Scientist: The target is 3-oxoacyl-ACP synthase from Arenibacter, possibly just one domain: MEASVKQQLNEFCKSFVENRFVRINSNIDSLQEALTAETKSSAGDKHETGRAMIQLEREKLGHQLAEVQLLQELFKKIPLKTGSSKVGLGSVVYTDMQIYYMGVSAGELKIDGVPYFAIAPNTPIGKLLLGKVVGDIVVFNTRKIIILKIE
The starting design is a 64-residue minibinder: MEYKEKLANYLKYLLDYVERRGRESIASSIRFFIEEVDAAETFEDVFEVYNDLQDYYEFYIKPL

Predicted complex (target, then binder):
């Protein structure tokens, strides 16, 4: 019929990553314009400090771009089929509290009225769930969360 | 950590802003981010939530 829950969550996360990619490139373009302006106004110590700060930001954006490109590649490879008995990237984790999707921290997506929360493995909840199996209990904000199903 | 408290307060402000506009999925997402800030044990945890929030704000809250 329509796209599966995993496919919809995968696309939701891919869209979030694409939006991040666009934003980073926009920031890179803006920084390049600022660097050009600093080069034309290269008088005095203040402009030398300005160039150093622009160069540091350039390195930061370069790292961010590399990170987002890695995420783009990872999402191409995430299996859409039910596979692992352990929580990992691409897992839909059904619990007695919320339903999570291990991807990126893109927030809530409702599918047929059911809320799913897209999370990343390196966030507080993601670190707790990663590698867990059905029946495992994790403690999140003093509350016990039982893993009921993993797809 | 003072940053943890500041981020939580900012999120509560955003939650009120979004709730007044009737945006339930966005409100639900913000409530979850508040829970993650509350669960954060390290500066890195707080920083990760902060970074994710910047993107989320730009994509879903700022356009409101």
């Amino acid at each position: 019929m329509e796209a599966s829950v995993k496919q919809q969550l995968n696309e939701f996360c891919k869209s979030f990553v694409e939006n991040r990619f666009v934003r980073i490139n926009s920031n890179i373009d803006s920084l390049q314009e600022a660097l050009t302006a600093e080069t034309k106004s290269s008088a005095g110590d203040k402009h030398e400090t300005g160039r150093a700060m622009i160069q540091l930001e350039r390195e930061k954006l370069g790292h961010q771009l590399a990170e987002v490109q890695l995420l783009q590649e990872l999402f191409k490879k995430i299996p859409l089929k039910t596979g692992s008995s352990k929580v990992g990237l691409g897992s839909v984790v059904y619990t007695d509290m919320q339903i999570y999707y291990m991807g990126v921290s893109a927030g809530e997506l409702k599918i047929d009225g059911v809320p799913y929360f897209a999370i990343a493995p390196n966030t507080p909840i993601g670190k707790l769930l990663l590698g867990k199996v059905v029946g495992d209990i994790v403690v999140f904000n003093t509350r016990k969360i039982i893993i009921l199903k993993i797809e | 950590m003072e940053y943890k408290e500041k981020l939580a307060n900012y999120l509560k402000y955003l939650l009120d802003y979004v709730e007044r506009r009737g945006r339930e999925s966005i409100a639900s997402s913000i409530r979850f981010f508040i829970e993650e800030v509350d669960a954060a044990e390290t500066f890195e945890d707080v920083f990760e939530v902060y970074n994710d929030l910047q993107d989320y704000y730009e994509f879903y809250i700022k356009p409101l």
How does it sit?

Colleague: Its second helix lies against the target's strands, with F32 on target Y100, F117, I119 and I125, and its serines hydrogen bonding to target E108. Its third helix runs from target P124 to the helix bearing F16, R20 and R23. All structures and outcomes here are computed, with no measurements behind them.

Scientist: Does the binder's S25T variant hold the target more tightly?

Colleague: The predictions say yes. The serine hydrogen bonds to target E108, whereas threonine packs against it. The added methyl group may make a closer fit. S25T is carried forward.

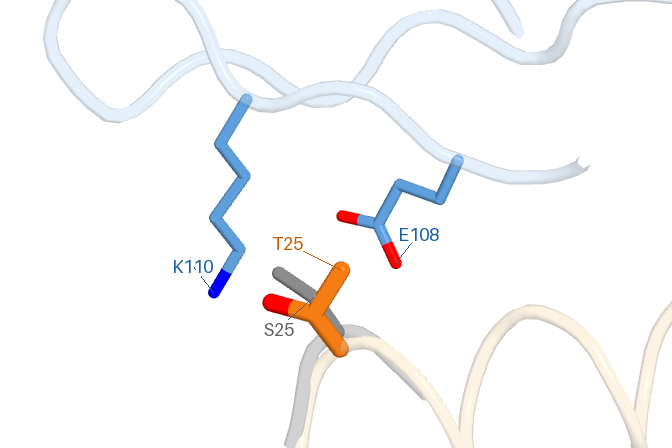
S25T near target E108 and K110, with the old side chain gray, the new one orange and target residues blue. In every panel, a dashed line is a polar contact in that particular model; the text follows the consensus of the predictions, so the two can differ.

Scientist: Is binding impaired by F59E, in the third helix?

Colleague: Not at all; predicted binding is enhanced. Phenylalanine lies against target F16, N19 and R20. Glutamate still packs on F16 and N19, hydrogen bonds to N19 and takes over the salt bridge to target R23 from binder D55. An acid probably suits this arginine-rich patch. Binder V49 and Y56 also gain packing, and F59E stays.

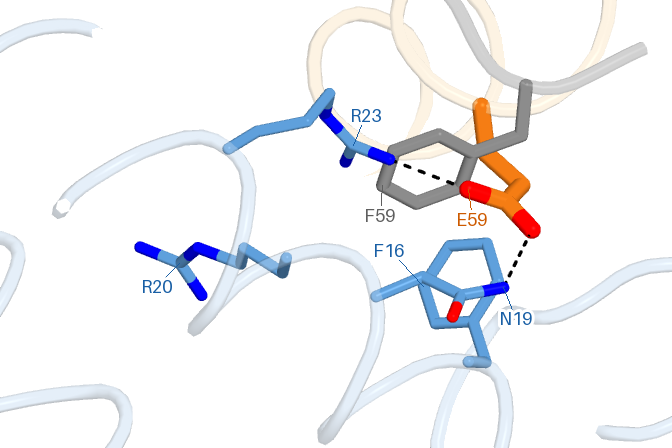
F59E beside target F16, N19, R20 and R23.

Scientist: Does A39V, in the second helix, reduce affinity?

Colleague: Yes, predicted affinity falls sharply. Alanine rests on target F140, and its backbone hydrogen bonds to N141. Valine touches both, plus target P124, but that bond disappears, as does the one from binder E35's backbone to N141. The branched side chain may prop the helix away.

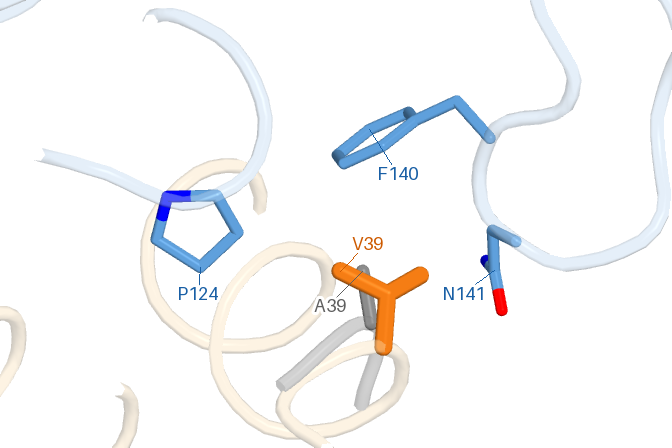
A39V beside target P124, F140 and N141.

Scientist: Does Y56H tighten the hold?

Colleague: No, the modelled grip loosens greatly. Tyrosine, in the third helix, covers target A106 and G107, while histidine only grazes them and F16. Such small target residues leave a flat surface that probably needs a larger ring.

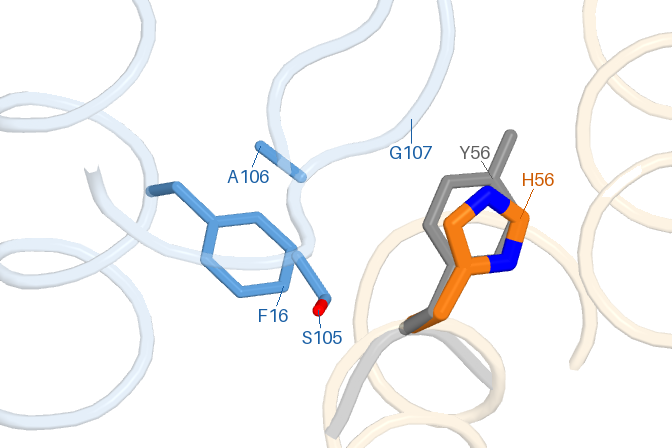
Y56H beside target F16, S105, A106 and G107.

Scientist: Is binding impaired by Y50F?

Colleague: No, it's predicted to be preserved. Neither ring makes lasting contact with the target from this third-helix position, so the hydroxyl seems dispensable. With no gain, the best design so far keeps Y50.

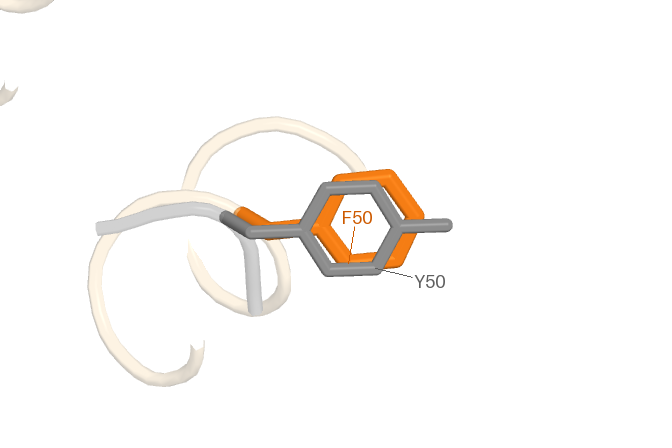
Y50F, with no target residue near enough to draw.

Scientist: Does D55F lower affinity?

Colleague: No, computed affinity is about steady. Both side chains pack against target F16 and R20, but phenylalanine gives up the salt bridge to R20. That bridge may matter little, or the ring may compensate. D55 stays in place.

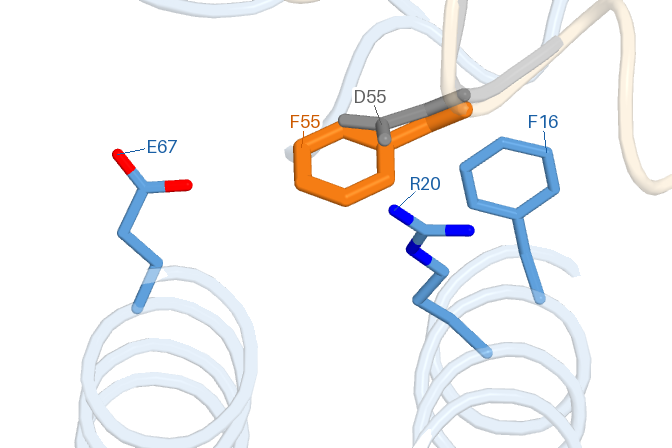
D55F near target F16, R20 and E67.

Scientist: Does T25H+S28Y+A39W+A40L hold on more tightly?

Colleague: No, its predicted hold is far weaker, and the model cannot place it reliably. Binder T25 and S28 normally meet target E108, A39 sits on F140, and loop residue A40 brushes P124. Every replacement is bulkier, so crowding is plausible, but no single change can be blamed.

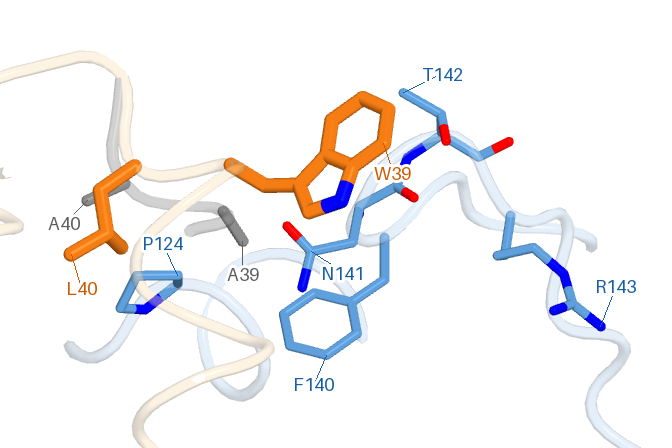
A39W+A40L near target P124, F140 and N141, with the variant laid onto the earlier design's pose.

Scientist: Is binding impaired by S28K?

Colleague: Yes, severely, in the prediction. Serine hydrogen bonds to target E108. Lysine packs on E108 and forms a salt bridge with it, but also brings its positive charge near target K110. Repulsion or sheer size may outweigh the new bridge.

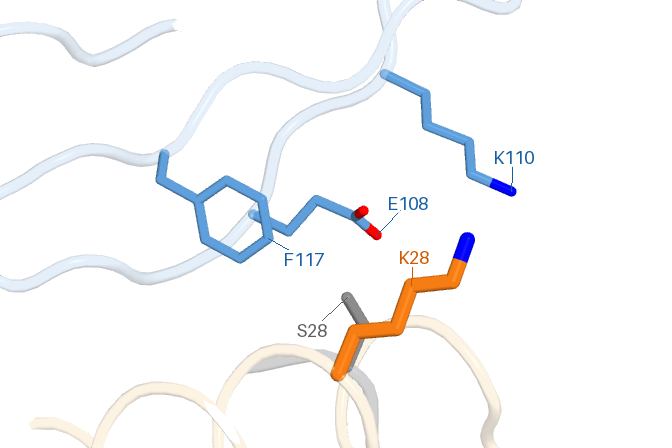
S28K beside target E108, K110 and F117.

Scientist: Does S28D+E36R+A40M+E58L reduce affinity?

Colleague: Yes, expected affinity drops steeply, and no dependable pose emerges. The variant puts an acid beside target E108 and reverses the charge of binder E36, which hydrogen bonds to target T123 and the I125 backbone. It also alters the residues touching target P124 and R23. These effects can't be separated.

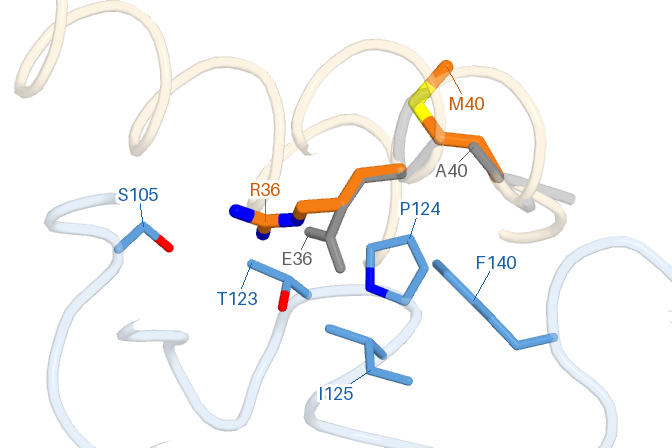
E36R+A40M near target T123, P124, I125 and F140, with the variant superimposed on the earlier design's pose.

Scientist: Does D38E give a tighter grip?

Colleague: No, the modelled grip stays similar. Either acid only skims target N141 from the second helix, so the extra length seems to add nothing. D38 remains.

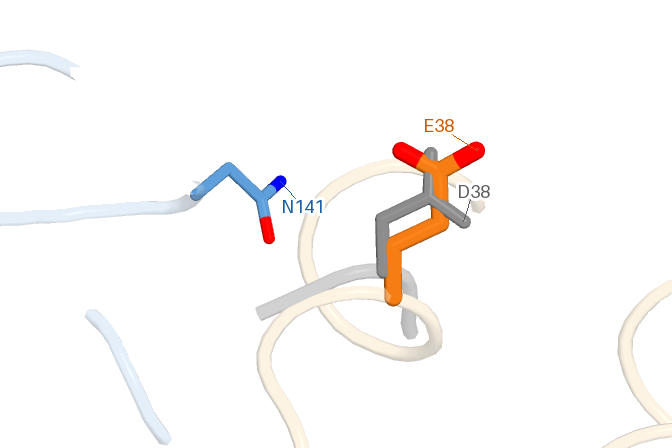
D38E beside target N141.

Scientist: Is binding impaired by S28P+E36D+D52E+Y56R?

Colleague: Yes, predicted binding is much worse, with no trustworthy placement. Proline could distort the second helix, and aspartate may fall short of target T123 and I125. The variant also lengthens binder D52, which hydrogen bonds to target S105, and removes the ring covering A106 and G107. Any of these could contribute.

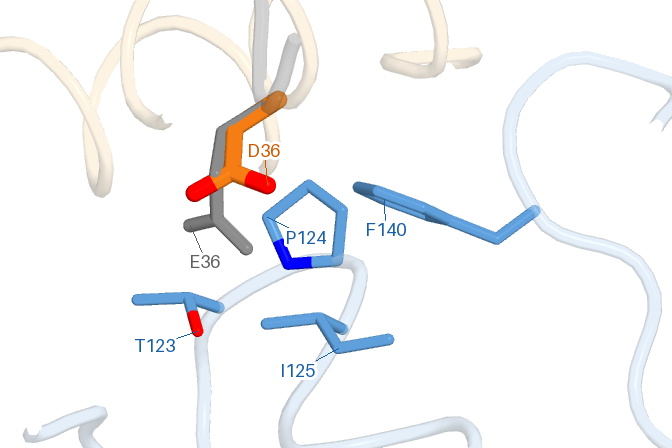
E36D near target T123, P124, I125 and F140, with the variant laid onto the earlier design's pose.

Scientist: Does S28I reduce affinity?

Colleague: Yes, computed affinity falls a long way, and this change alone leaves the pose uncertain. Isoleucine cannot make serine's hydrogen bond to target E108. Taken with lysine's result, that suggests the site needs a small polar side chain.

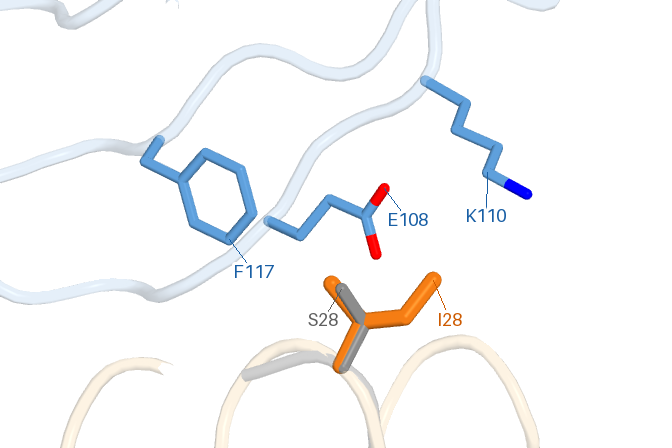
S28I near target E108, K110 and F117, with the variant superimposed on the earlier design's pose.

Scientist: Does S28E+S29A+E48D+Y56F hold on more tightly?

Colleague: No, the predicted grip is far looser, without a convincing pose. The variant replaces both serines that bond to target E108, shortens the acid that bonds to target N122, and strips the hydroxyl from binder Y56. Losing S28 could be enough, so this says little about the other changes.

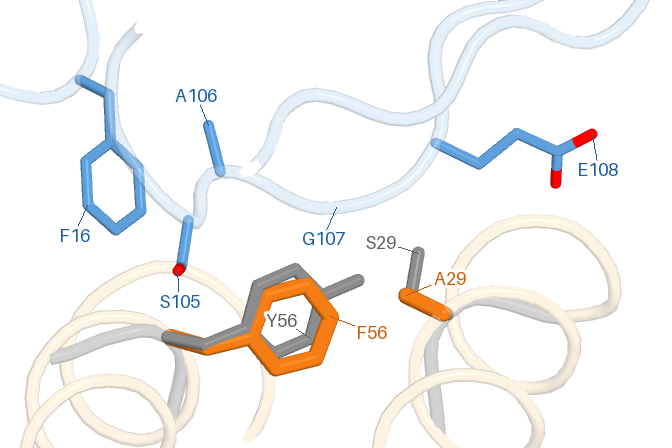
Y56F+S29A near target F16, A106, G107 and E108, with the variant laid onto the earlier design's pose.

Scientist: Is binding impaired by E59H?

Colleague: Yes, the model has it badly impaired. Histidine keeps the packing on target F16 and N19 and the hydrogen bond to N19, but meets R23 with a hydrogen bond instead of a salt bridge. Binder D55 pairs with R23 again, and Y56 reaches F16, without rescuing it. Since glutamate beats both phenylalanine and histidine, negative charge here probably matters.

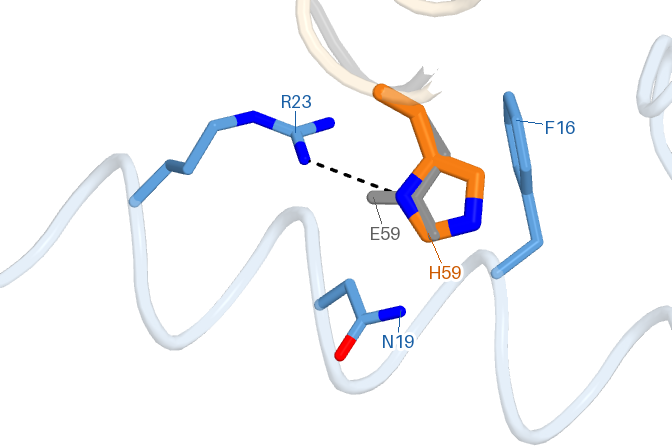
E59H beside target F16, N19 and R23.

Scientist: Does E36Q reduce affinity?

Colleague: No, predicted affinity increases. Glutamine keeps the packing on target I125 and the hydrogen bond to its backbone, though it loses glutamate's contacts with T123 and P124. The contacts alone don't explain the gain; a neutral amide may be easier to bury beside a nonpolar residue. E36Q joins the best design so far.

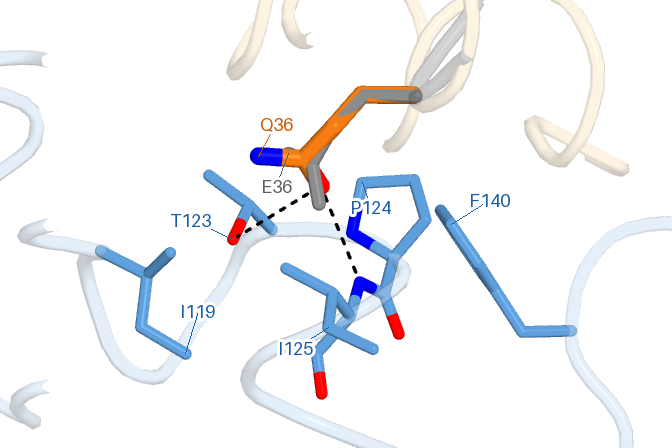
E36Q among target I119, T123, P124, I125 and F140.

Scientist: Does L11A+F32L+V37T+D55N hold on more tightly?

Colleague: Yes, according to the predictions, and all its changes are kept. Binder positions 11 and 37 make no sustained target contact before or after. L32 still packs on target Y100 and F117 but leaves I119, I125 and F140. N55 stays against target F16 and R20 without the salt bridge. Meanwhile, binder S29 gains packing on target G107, and E35 forms a salt bridge with target R143. The second helix may settle better, but no one change can take the credit.

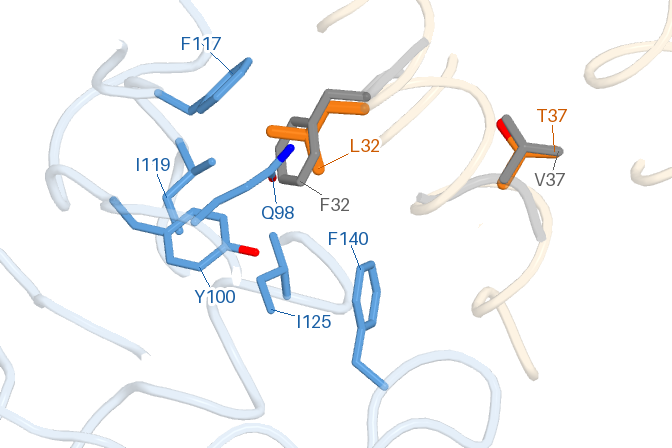
F32L+V37T near target Y100, F117, I119, I125 and F140.

Scientist: Which design comes out best overall?

Colleague: That last variant, with L11A+S25T+F32L+E36Q+V37T+D55N+F59E relative to the start. It is predicted to bind far better than the starting design, with a confidently modelled interface. Its sequence is: MEYKEKLANYAKYLLDYVERRGRETIASSIRLFIEQTDAAETFEDVFEVYNDLQNYYEEYIKPL

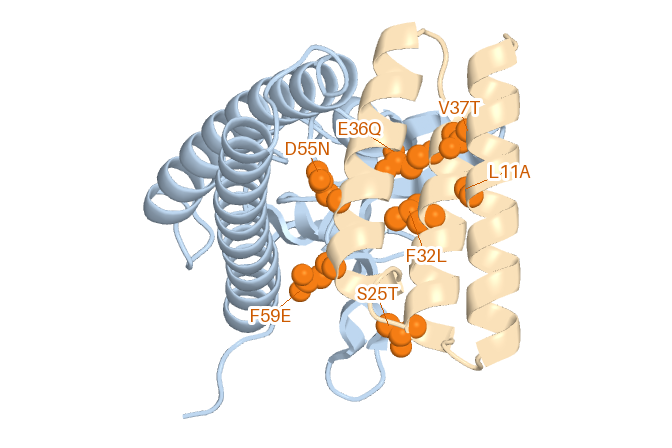
The whole final complex, with the target pale blue, the binder pale orange and side chains that differ from the start as orange spheres.

Scientist: So what does this target want from a binder?

Colleague: Along the second helix, the predictions favor threonine at 25 and a small hydroxyl at 28 against target E108, a neutral amide at 36 against I125, and alanine at 39, letting the backbone reach N141. The best design also has a hydrophobic side chain at 32 on target Y100 and F117.

Along the third helix, they favor tyrosine at 56 over target A106 and G107, and glutamate at 59 facing N19 and R23. Binder D45, E48 and D52 supply polar contacts to target K127, N122 and S105, though none is tested alone. Binder positions 38, 50 and 55 tolerate the replacements tried. The predictions argue against larger side chains at 28 or 39 and histidine at 56 or 59, even where the replacement offers new contacts.